Q: The target is a bacterial molecular chaperone of the TorD family. What chemical problem does this site pose?

A: Its largely helical surface mixes leucines, methionine and aromatic rings with many acidic and basic side chains. A binder has to cover the greasy parts without stranding charges away from water. All structures and binding effects here are computed predictions, with no laboratory measurement behind them.

Q: The target sequence is MKTSVPTDTALLATLTNRASAYRLFSRLFLRPLSGDEVEALASMNLERESEALGAGSLLAEGFNDMGRGLHRRHSGTQRLLSTDYTMCFDGVSSFQGLVAVPYASVFGGSITGEKAVLFQEPRDRDLAAYRREGIAADSGLRLPEDHISFELSFMADLSDKARDAVEAKDFAEALRLMDASGDFLENHILSWYGSFYDLATKIIDTRFYRGVLKATYGYLQADETTIGELRAALS

The starting design, an 83-residue minibinder, is MSREERRRERRRRRRMRKQVKSLIEELEELAEEIGDDDIKEEAERLKELKEADEDGSNDIILHLKVFMVISWLKAKLKKREKK

Predicted structure:
């Protein structure tokens, strides 16, 4: 009688977990919540559910803030959240002349925070990475391809491809996809997300979006470890 | 939201549901082999989430619930291995 989880089952569960997390965070940055989405999220009591995410971690703190940000919701809450999204992530408000729009090209071009021109080298690097893996950005050409939402979606798509490779017993391909995931996370997301985070937290007003910023950052940091563990298991 | 974006979102939902279905099958087999009620409980939760999501209007909720349930599963398995 076995007393441990088979390696393939653990790999599949972890790769599915990663894809679901990245798609959640991708969607939270892509556009404001609808009223139905606000009510559905509020009904989940996210602060109580966060215990599985590591007590005291930035990820768990983020989910706690998201849940507490919805506790005393009212008929105007969706509008407040939508306004906060627009004021911060659409660049309507600024802090000391700087806007926290979630694009790699804005933060990857200058740490000192002068507004960078969109569609610079970081956008081209993201496009090259997407093309290398055969993954199209879902912009429909309405948002630049270096928007955080598309970078997070790419991580989810790589996790899905790795899961398919594991199911097919193609562990060499799964390992290659985890190497590509680690490279993209380090050099295309974490290279700029911290600077974005620092500025956005000075502009964002709602506890909900402070939570989104924290949860995403905490997950990105935790995923560096998870990718390392996946790579070890696939070697 | 454009028609193309709606189609891409529907494809993503179908892919996630297929992956969750495949994982449920693996967990059910594991639960029977090991006789672990915690694994069986988490497989049932995933099945309930998949069956409840008949309307694509709740993409955020689907992804969040899958993430949370699998996170709880991983935490329970980690505790089991320490014992």
């Amino acid at each position: 009688m076995k007393t441990s989880v088979p390696t393939d089952t653990a790999l599949l569960a972890t790769l599915t977990n990663r894809a679901s997390a990245y798609r959640l965070f991708s969607r939270l940055f892509l556009r404001p919540l609808s009223g139905d989405e606000v009510e559905a999220l509020a009904s989940m009591n996210l602060e109580r559910e966060s215990e599985a995410l590591g007590a005291g971690s930035l990820l768990a703190e983020g989910f706690n803030d998201m849940g507490r940000g919805l506790h005393r919701r009212h008929s105007g809450t969706q509008r407040l959240l939508s306004t906060d999204y627009t004021m911060c992530f659409d660049g309507v408000s600024s802090f000391q002349g700087l806007v926290a729009v979630p694009y790699a090209s804005v933060f990857g071009g200058s740490i000192t925070g002068e507004k960078a021109v969109l569609f610079q080298e970081p956008r081209d690097r993201d496009l090259a990475a997407y093309r290398r893996e055969g993954i199209a950005a879902d912009s429909g050409l309405r948002l630049p391809e270096d928007h955080i939402s598309f970078e997070l979606s790419f991580m989810a798509d790589l996790s899905d491809k790795a899961r398919d490779a594991v199911e097919a017993k193609d562990f060499a391909e799964a390992l290659r996809l985890m190497d590509a995931s680690g490279d993209f996370l380090e050099n295309h997301i974490l290279s700029w997300y911290g600077s974005f985070y620092d500025l956005a937290t000075k502009i964002i007003d709602t506890r909900f979006y402070r939570g989104v910023l924290k949860a995403t950052y905490g997950y990105l940091q935790a995923d560096e470890t998870t990718i390392g563990e996946l790579r070890a298991a696939l070697s | 939201m454009s028609r193309e974006e709606r189609r891409r979102e529907r494809r993503r939902r179908r892919r996630m549901r297929k992956q969750v279905k495949s994982l449920i099958e693996e967990l059910e087999e594991l639960a029977e082999e090991i006789g672990d009620d915690d694994i069986k409980e988490e497989a049932e939760r995933l099945k309930e989430l998949k069956e409840a999501d008949e309307d694509g209007s709740n993409d955020i909720i689907l992804h969040l619930k899958v993430f949370m349930v699998i996170s709880w599963l991983k935490a329970k398995l980690k505790k089991r291995e320490k014992k």

How do they meet?

A: The binder's third helix lays Ile60, Ile61, Leu64, Phe67 and Met68 against a mostly nonpolar patch that includes the target's Leu24, Leu41, Met44, Leu53 and Phe63. Its first helix offers arginines to the target's Asp138, Asp160 and Asp164. Each candidate is compared with the template, the best design so far.

Q: What comes of editing the binder with E33K and V66I together?

A: The pair is predicted to be neutral, so the template stays. Glu33 rests against the target's Lys2, while Lys33 finds no lasting partner. Ile66 meets the target's Ser20 just as valine does, so its extra carbon reaches nothing new.

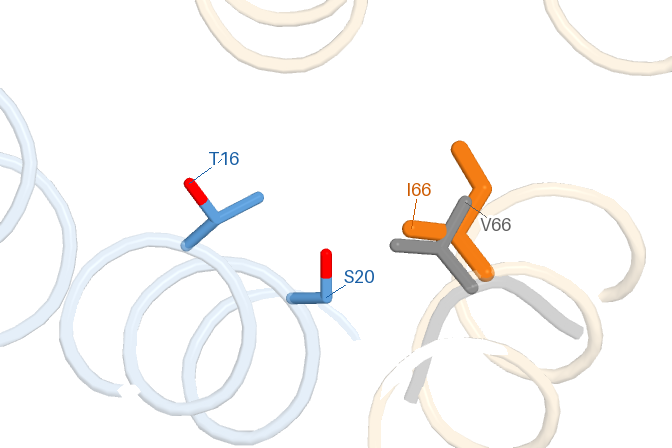
V66I near the target's Thr16 and Ser20, with the old side chain gray, the new one orange and target residues blue. The close-ups each come from a single predicted structure, whose polar contacts are dashed; a bond that most other predictions lack is treated as absent in the text.

Q: And D37E?

A: Predicted affinity is essentially unchanged, and the edit is dropped. In the binder's second helix, neither acid stays in touch with the target.

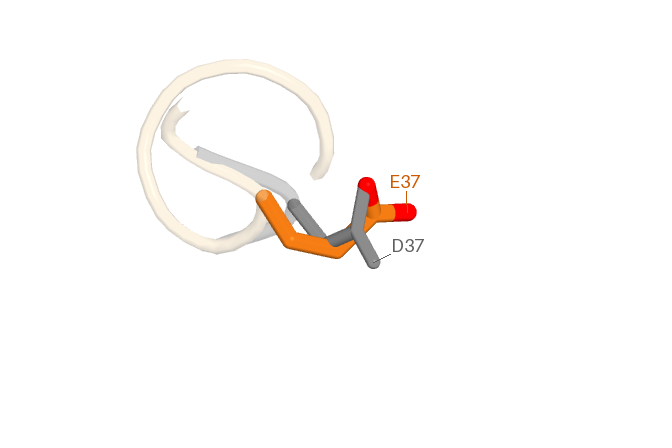
D37E, with no target residue close enough to draw.

Q: What does F67E do?

A: It is predicted to be severely deleterious, leaving no reliable binding arrangement. The binder's Phe67 nestles among the target's Asn17, Ser20, Ala21, Leu53, Phe63 and Tyr219. Glutamate would remove the ring and probably bury an unpaired charge.

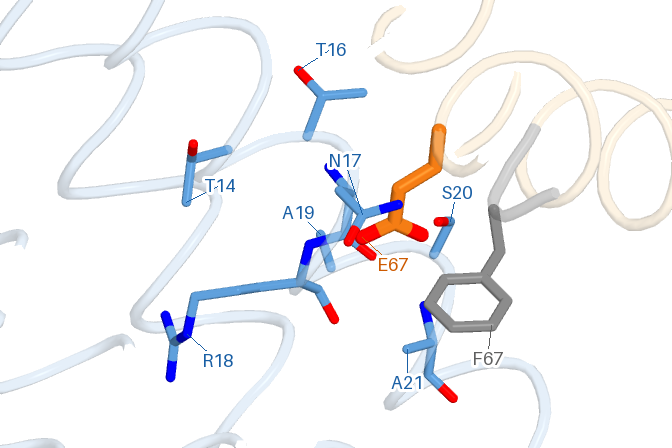
F67E laid onto the template's pose, near target residues including Asn17, Ser20 and Ala21.

Q: How about E33W with F67Y?

A: This candidate is predicted to bind far more weakly, and cannot be placed with confidence. Tyrosine's hydroxyl may not fit the pocket that holds Phe67, but tryptophan also replaces the glutamate beside the target's Lys2, so the blame cannot be assigned.

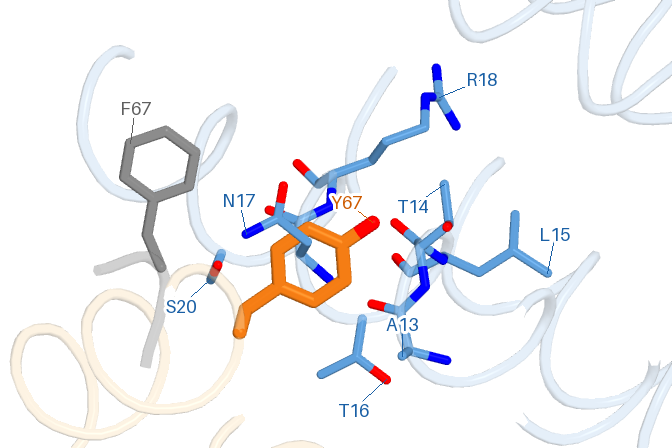
F67Y laid onto the template's pose, near target residues including Ala13, Asn17 and Ser20.

Q: What about F67N?

A: Predicted affinity falls sharply, again without a dependable pose. Asparagine is uncharged, but small and polar, and presumably cannot replace the ring against the target's Leu53 and Phe63.

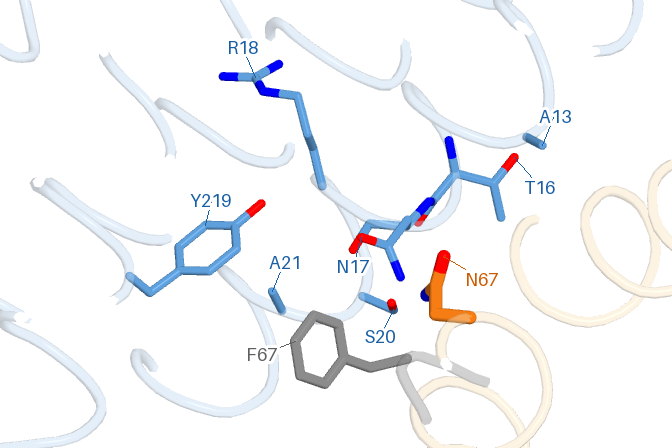
F67N laid onto the template's pose, near target residues including Asn17, Ala21 and Tyr219.

Q: And F67I?

A: It is expected to hurt badly, and no convincing complex emerges. Isoleucine is nonpolar but shorter and branched, so greasiness alone seems insufficient. Taken together, these variants suggest that the pocket needs phenylalanine's size and flat shape.

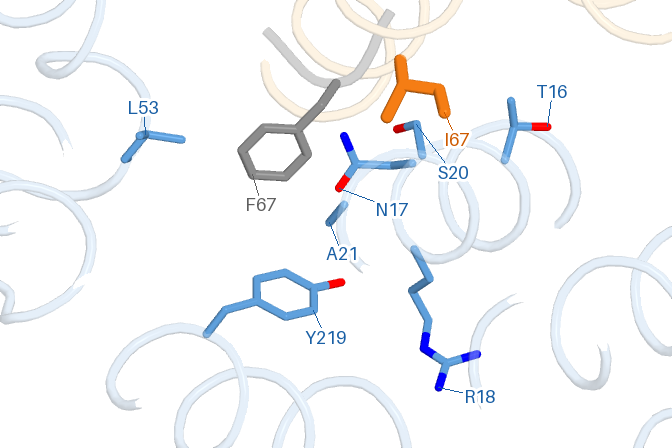
F67I laid onto the template's pose, near target residues including Ala21, Leu53 and Tyr219.

Q: Next door, how does M68R fare?

A: The prediction is much weaker binding, with no settled pose. The binder's Met68 lies against the target's Glu49 and Leu53. Arginine might in principle pair with the glutamate, but probably pushes a bulky charged group into a space suited to methionine.

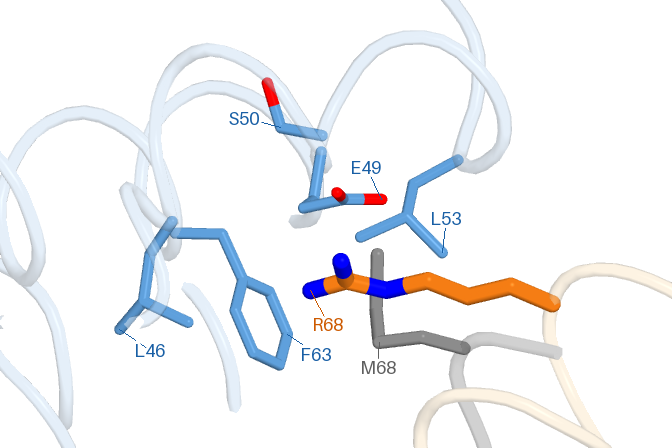
M68R laid onto the template's pose, near target residues including Glu49, Leu53 and Phe63.

Q: What happens with L23K, in the first helix?

A: Predicted affinity falls, and the edit is rejected. The binder's Leu23 touches the target's Ala13, whereas lysine meets Thr16 and comes near the like charge of the target's Arg23. The binder shifts, and its Glu26 gains a salt bridge to the target's Arg163, but its Arg8 and Arg15 lose packing against Asp138 and Asp160. Repulsion and lost packing plausibly outweigh the gain.

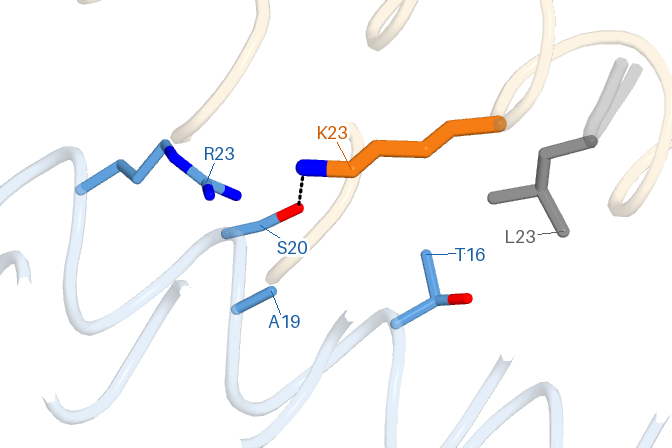
L23K with the old binder laid onto the new pose, near target residues including Thr16 and Arg23.

Q: And W72F?

A: It is predicted to be strongly deleterious, with the binder's position left uncertain. Trp72 lies along the target's Glu51 and Ala52 and hydrogen-bonds to Glu49. Phenylalanine is smaller and lacks the ring NH, and either difference could matter.

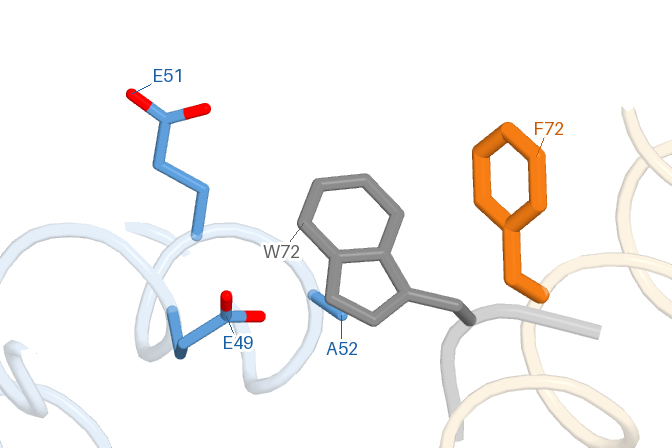
W72F laid onto the template's pose, near the target's Glu49, Glu51 and Ala52.

Q: What does Q19N do?

A: This candidate is predicted to bind more tightly and becomes the template. Gln19 hydrogen-bonds to the target's Asp160. The shorter asparagine gives that up and adds a hydrogen bond to Arg163, keeping the backbone bond and packing already made with that residue. The binder's Arg12 also gains a salt bridge to the target's Asp157. The shorter reach seems to suit this polar patch.

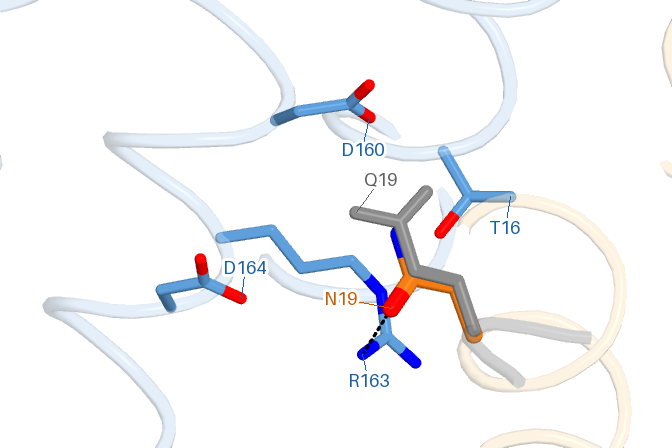
Q19N near the target's Thr16, Asp160, Arg163 and Asp164.

Q: With Asn19 in place, what about S2Q?

A: Predicted affinity drops steeply. The binder's Ser2 only grazes the target's Gly140 and Leu141, and glutamine grazes just Gly140. The pose shifts, separating the binder's Met1 and Glu9 from the target's Arg31. Such faint contacts at position 2 do not explain so large an effect.

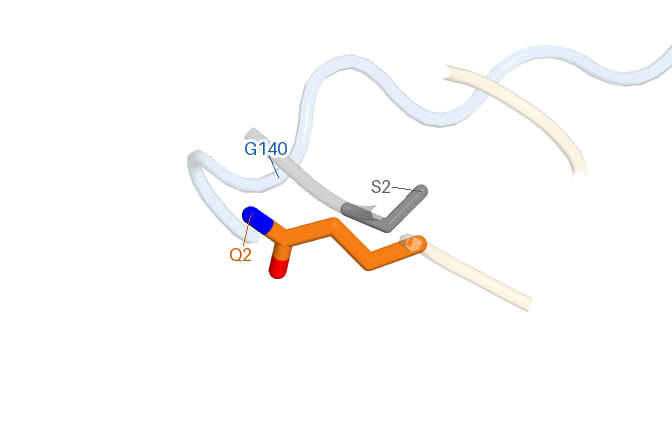
S2Q with the old binder laid onto the new pose, near the target's Gly140.

Q: And M1D with S2V?

A: Together they are expected to hurt greatly, and no trustworthy pose remains. The edits replace the methionine lying against the target's Arg31 and the serine near Gly140. Lost packing or a disturbed start to the helix could be responsible, but the edits cannot be separated.

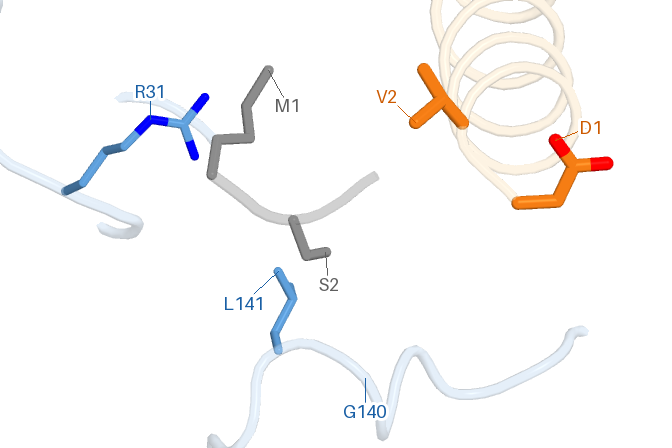
M1D and S2V laid onto the template's pose, near the target's Arg31, Gly140 and Leu141.

Q: Back in the third helix, what of I60D with L64V?

A: Binding is predicted to be far weaker, with no well-defined complex. Ile60 contacts the target's Arg27, Glu37 and Leu41, while Leu64 sits among Leu24, Met44, Leu46 and Phe63. Aspartate brings a charge near Glu37 and valine shortens a nonpolar contact, so either could do the damage.

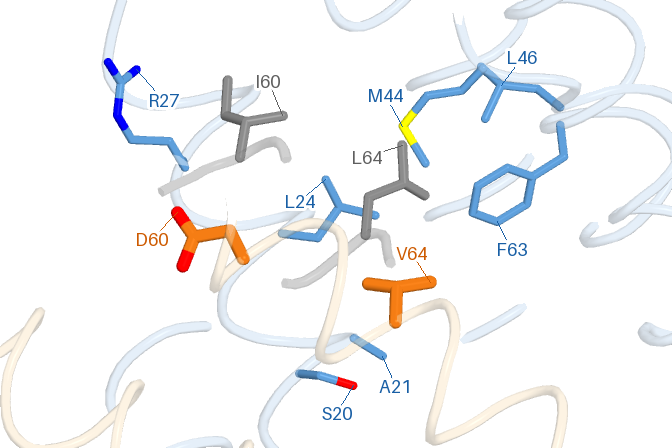
I60D and L64V laid onto the template's pose, near target residues including Leu24, Arg27, Met44 and Phe63.

Q: How does N58F turn out?

A: It is predicted to be highly deleterious, and the binder finds no clear placement. Asn58, in the loop before the third helix, hydrogen-bonds to the target's Glu37. Phenylalanine's side chain cannot do that, and may also disturb the loop.

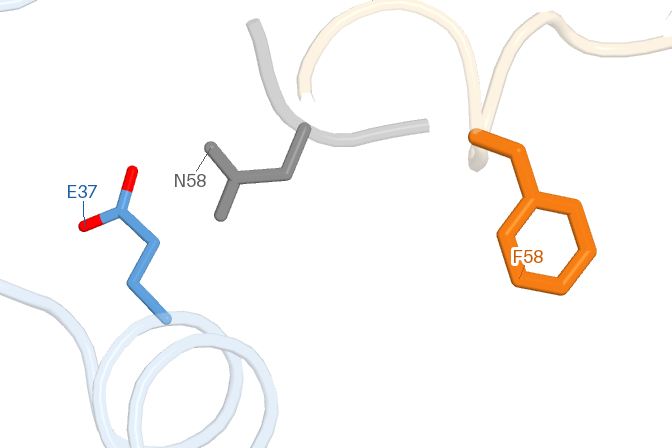
N58F laid onto the template's pose, near the target's Glu37.

Q: And E5D?

A: The edit is predicted to be neutral and is not kept. Glu5 leans on the target's Leu141, which the shorter aspartate merely brushes, while the binder's Arg15 gains a hydrogen bond to the backbone of the target's Asp160. These changes seem minor or offsetting.

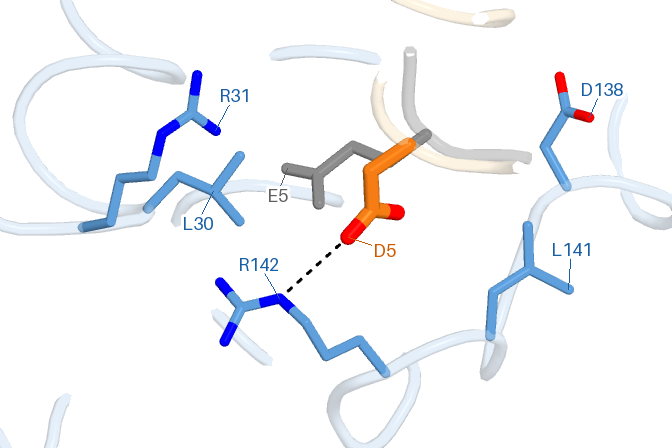
E5D near target residues including Arg31, Asp138 and Leu141.

Q: What does S71M do?

A: Predicted affinity rises sharply, and this becomes the template. In the preceding template, Ser71 makes only glancing contact with the target's Asn17, Ala52 and Leu53. Methionine settles against Leu53, probably extending the nonpolar surface formed by the binder's Phe67 and Met68. The pose also shifts, with the binder's Arg8 reaching the target's Ala136 and its Met1 and Glu9 leaving Arg31. That separation also accompanies S2Q, so it is a poor guide to the outcome.

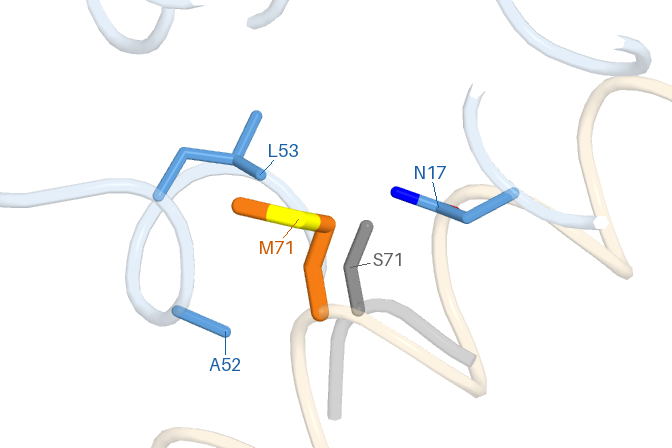
S71M near the target's Asn17, Ala52 and Leu53.

Q: On that template, how does M68L fare?

A: It is predicted to bind much more weakly, so Met68 stays. Leucine touches the same target residues, Glu49, Leu53 and Phe63, and these contacts do not explain the loss. Elsewhere, the binder's His63 loses its hydrogen bond to the target's Ser20. Since arginine also fares badly, the site may need a chain that is both uncharged and unbranched.

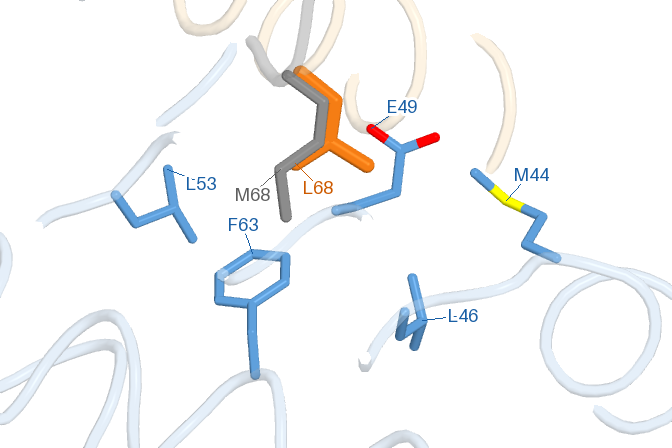
M68L near target residues including Glu49, Leu53 and Phe63.

Q: And I60M with K74F?

A: The pair is predicted to be beneficial and is carried forward. Met60 keeps isoleucine's contacts with the target's Leu24, Arg27, Leu28 and Glu37, and also reaches Leu33 and Leu41. Lys74 has no lasting partner, whereas Phe74 lies against the target's Lys2 and Ala13. Both plausibly bury more surface, but neither can be credited alone.

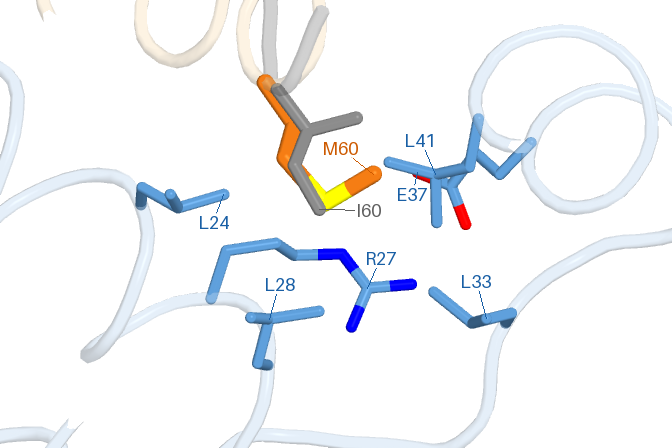
I60M near the target's Leu24, Arg27, Leu28, Leu33, Glu37 and Leu41.

Q: Which design is best overall?

A: The one carrying Q19N, I60M, S71M and K74F. It has a confidently modelled interface and is predicted to bind far more tightly than the start. Its sequence is MSREERRRERRRRRRMRKNVKSLIEELEELAEEIGDDDIKEEAERLKELKEADEDGSNDMILHLKVFMVIMWLFAKLKKREKK

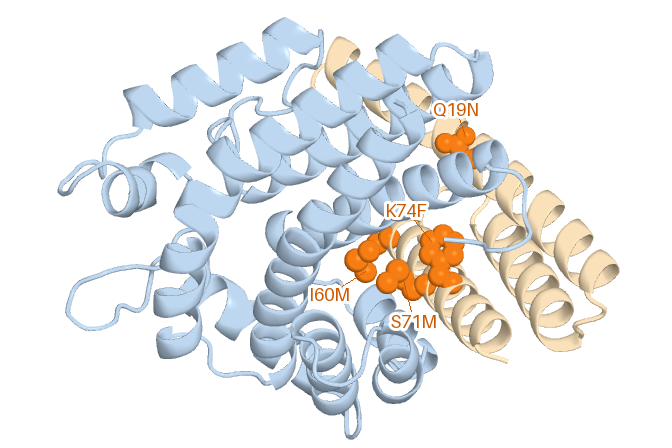
The whole final complex, with the target pale blue, the binder pale orange and side chains that differ from the start as orange spheres.

Q: So what does this target want from a binder?

A: The predictions favor a long nonpolar face on the third helix. Phe67 fills the pocket by the target's Ala21, Phe63 and Tyr219, Met68 and Met71 cover Leu53, and Ile61 and Leu64 meet Met44. Met60 and Phe74, supported only as a pair, extend the two ends.

Around that face, they favor matched polar groups: the binder's Asn19 at the target's Arg163, and arginines at 8, 12 and 15 facing Asp138, Asp157 and Asp164. Asn58 and Trp72, which hydrogen-bond to the target's Glu37 and Glu49 in earlier templates, appear worth keeping.

They disfavor charged or smaller side chains at binder position 67, arginine or leucine at 68, lysine at 23, the combination of Asp60 and Val64, and the edits tried at the amino terminus. Even a swap within one chemical class can be costly, so shape appears to matter here alongside hydrophobicity.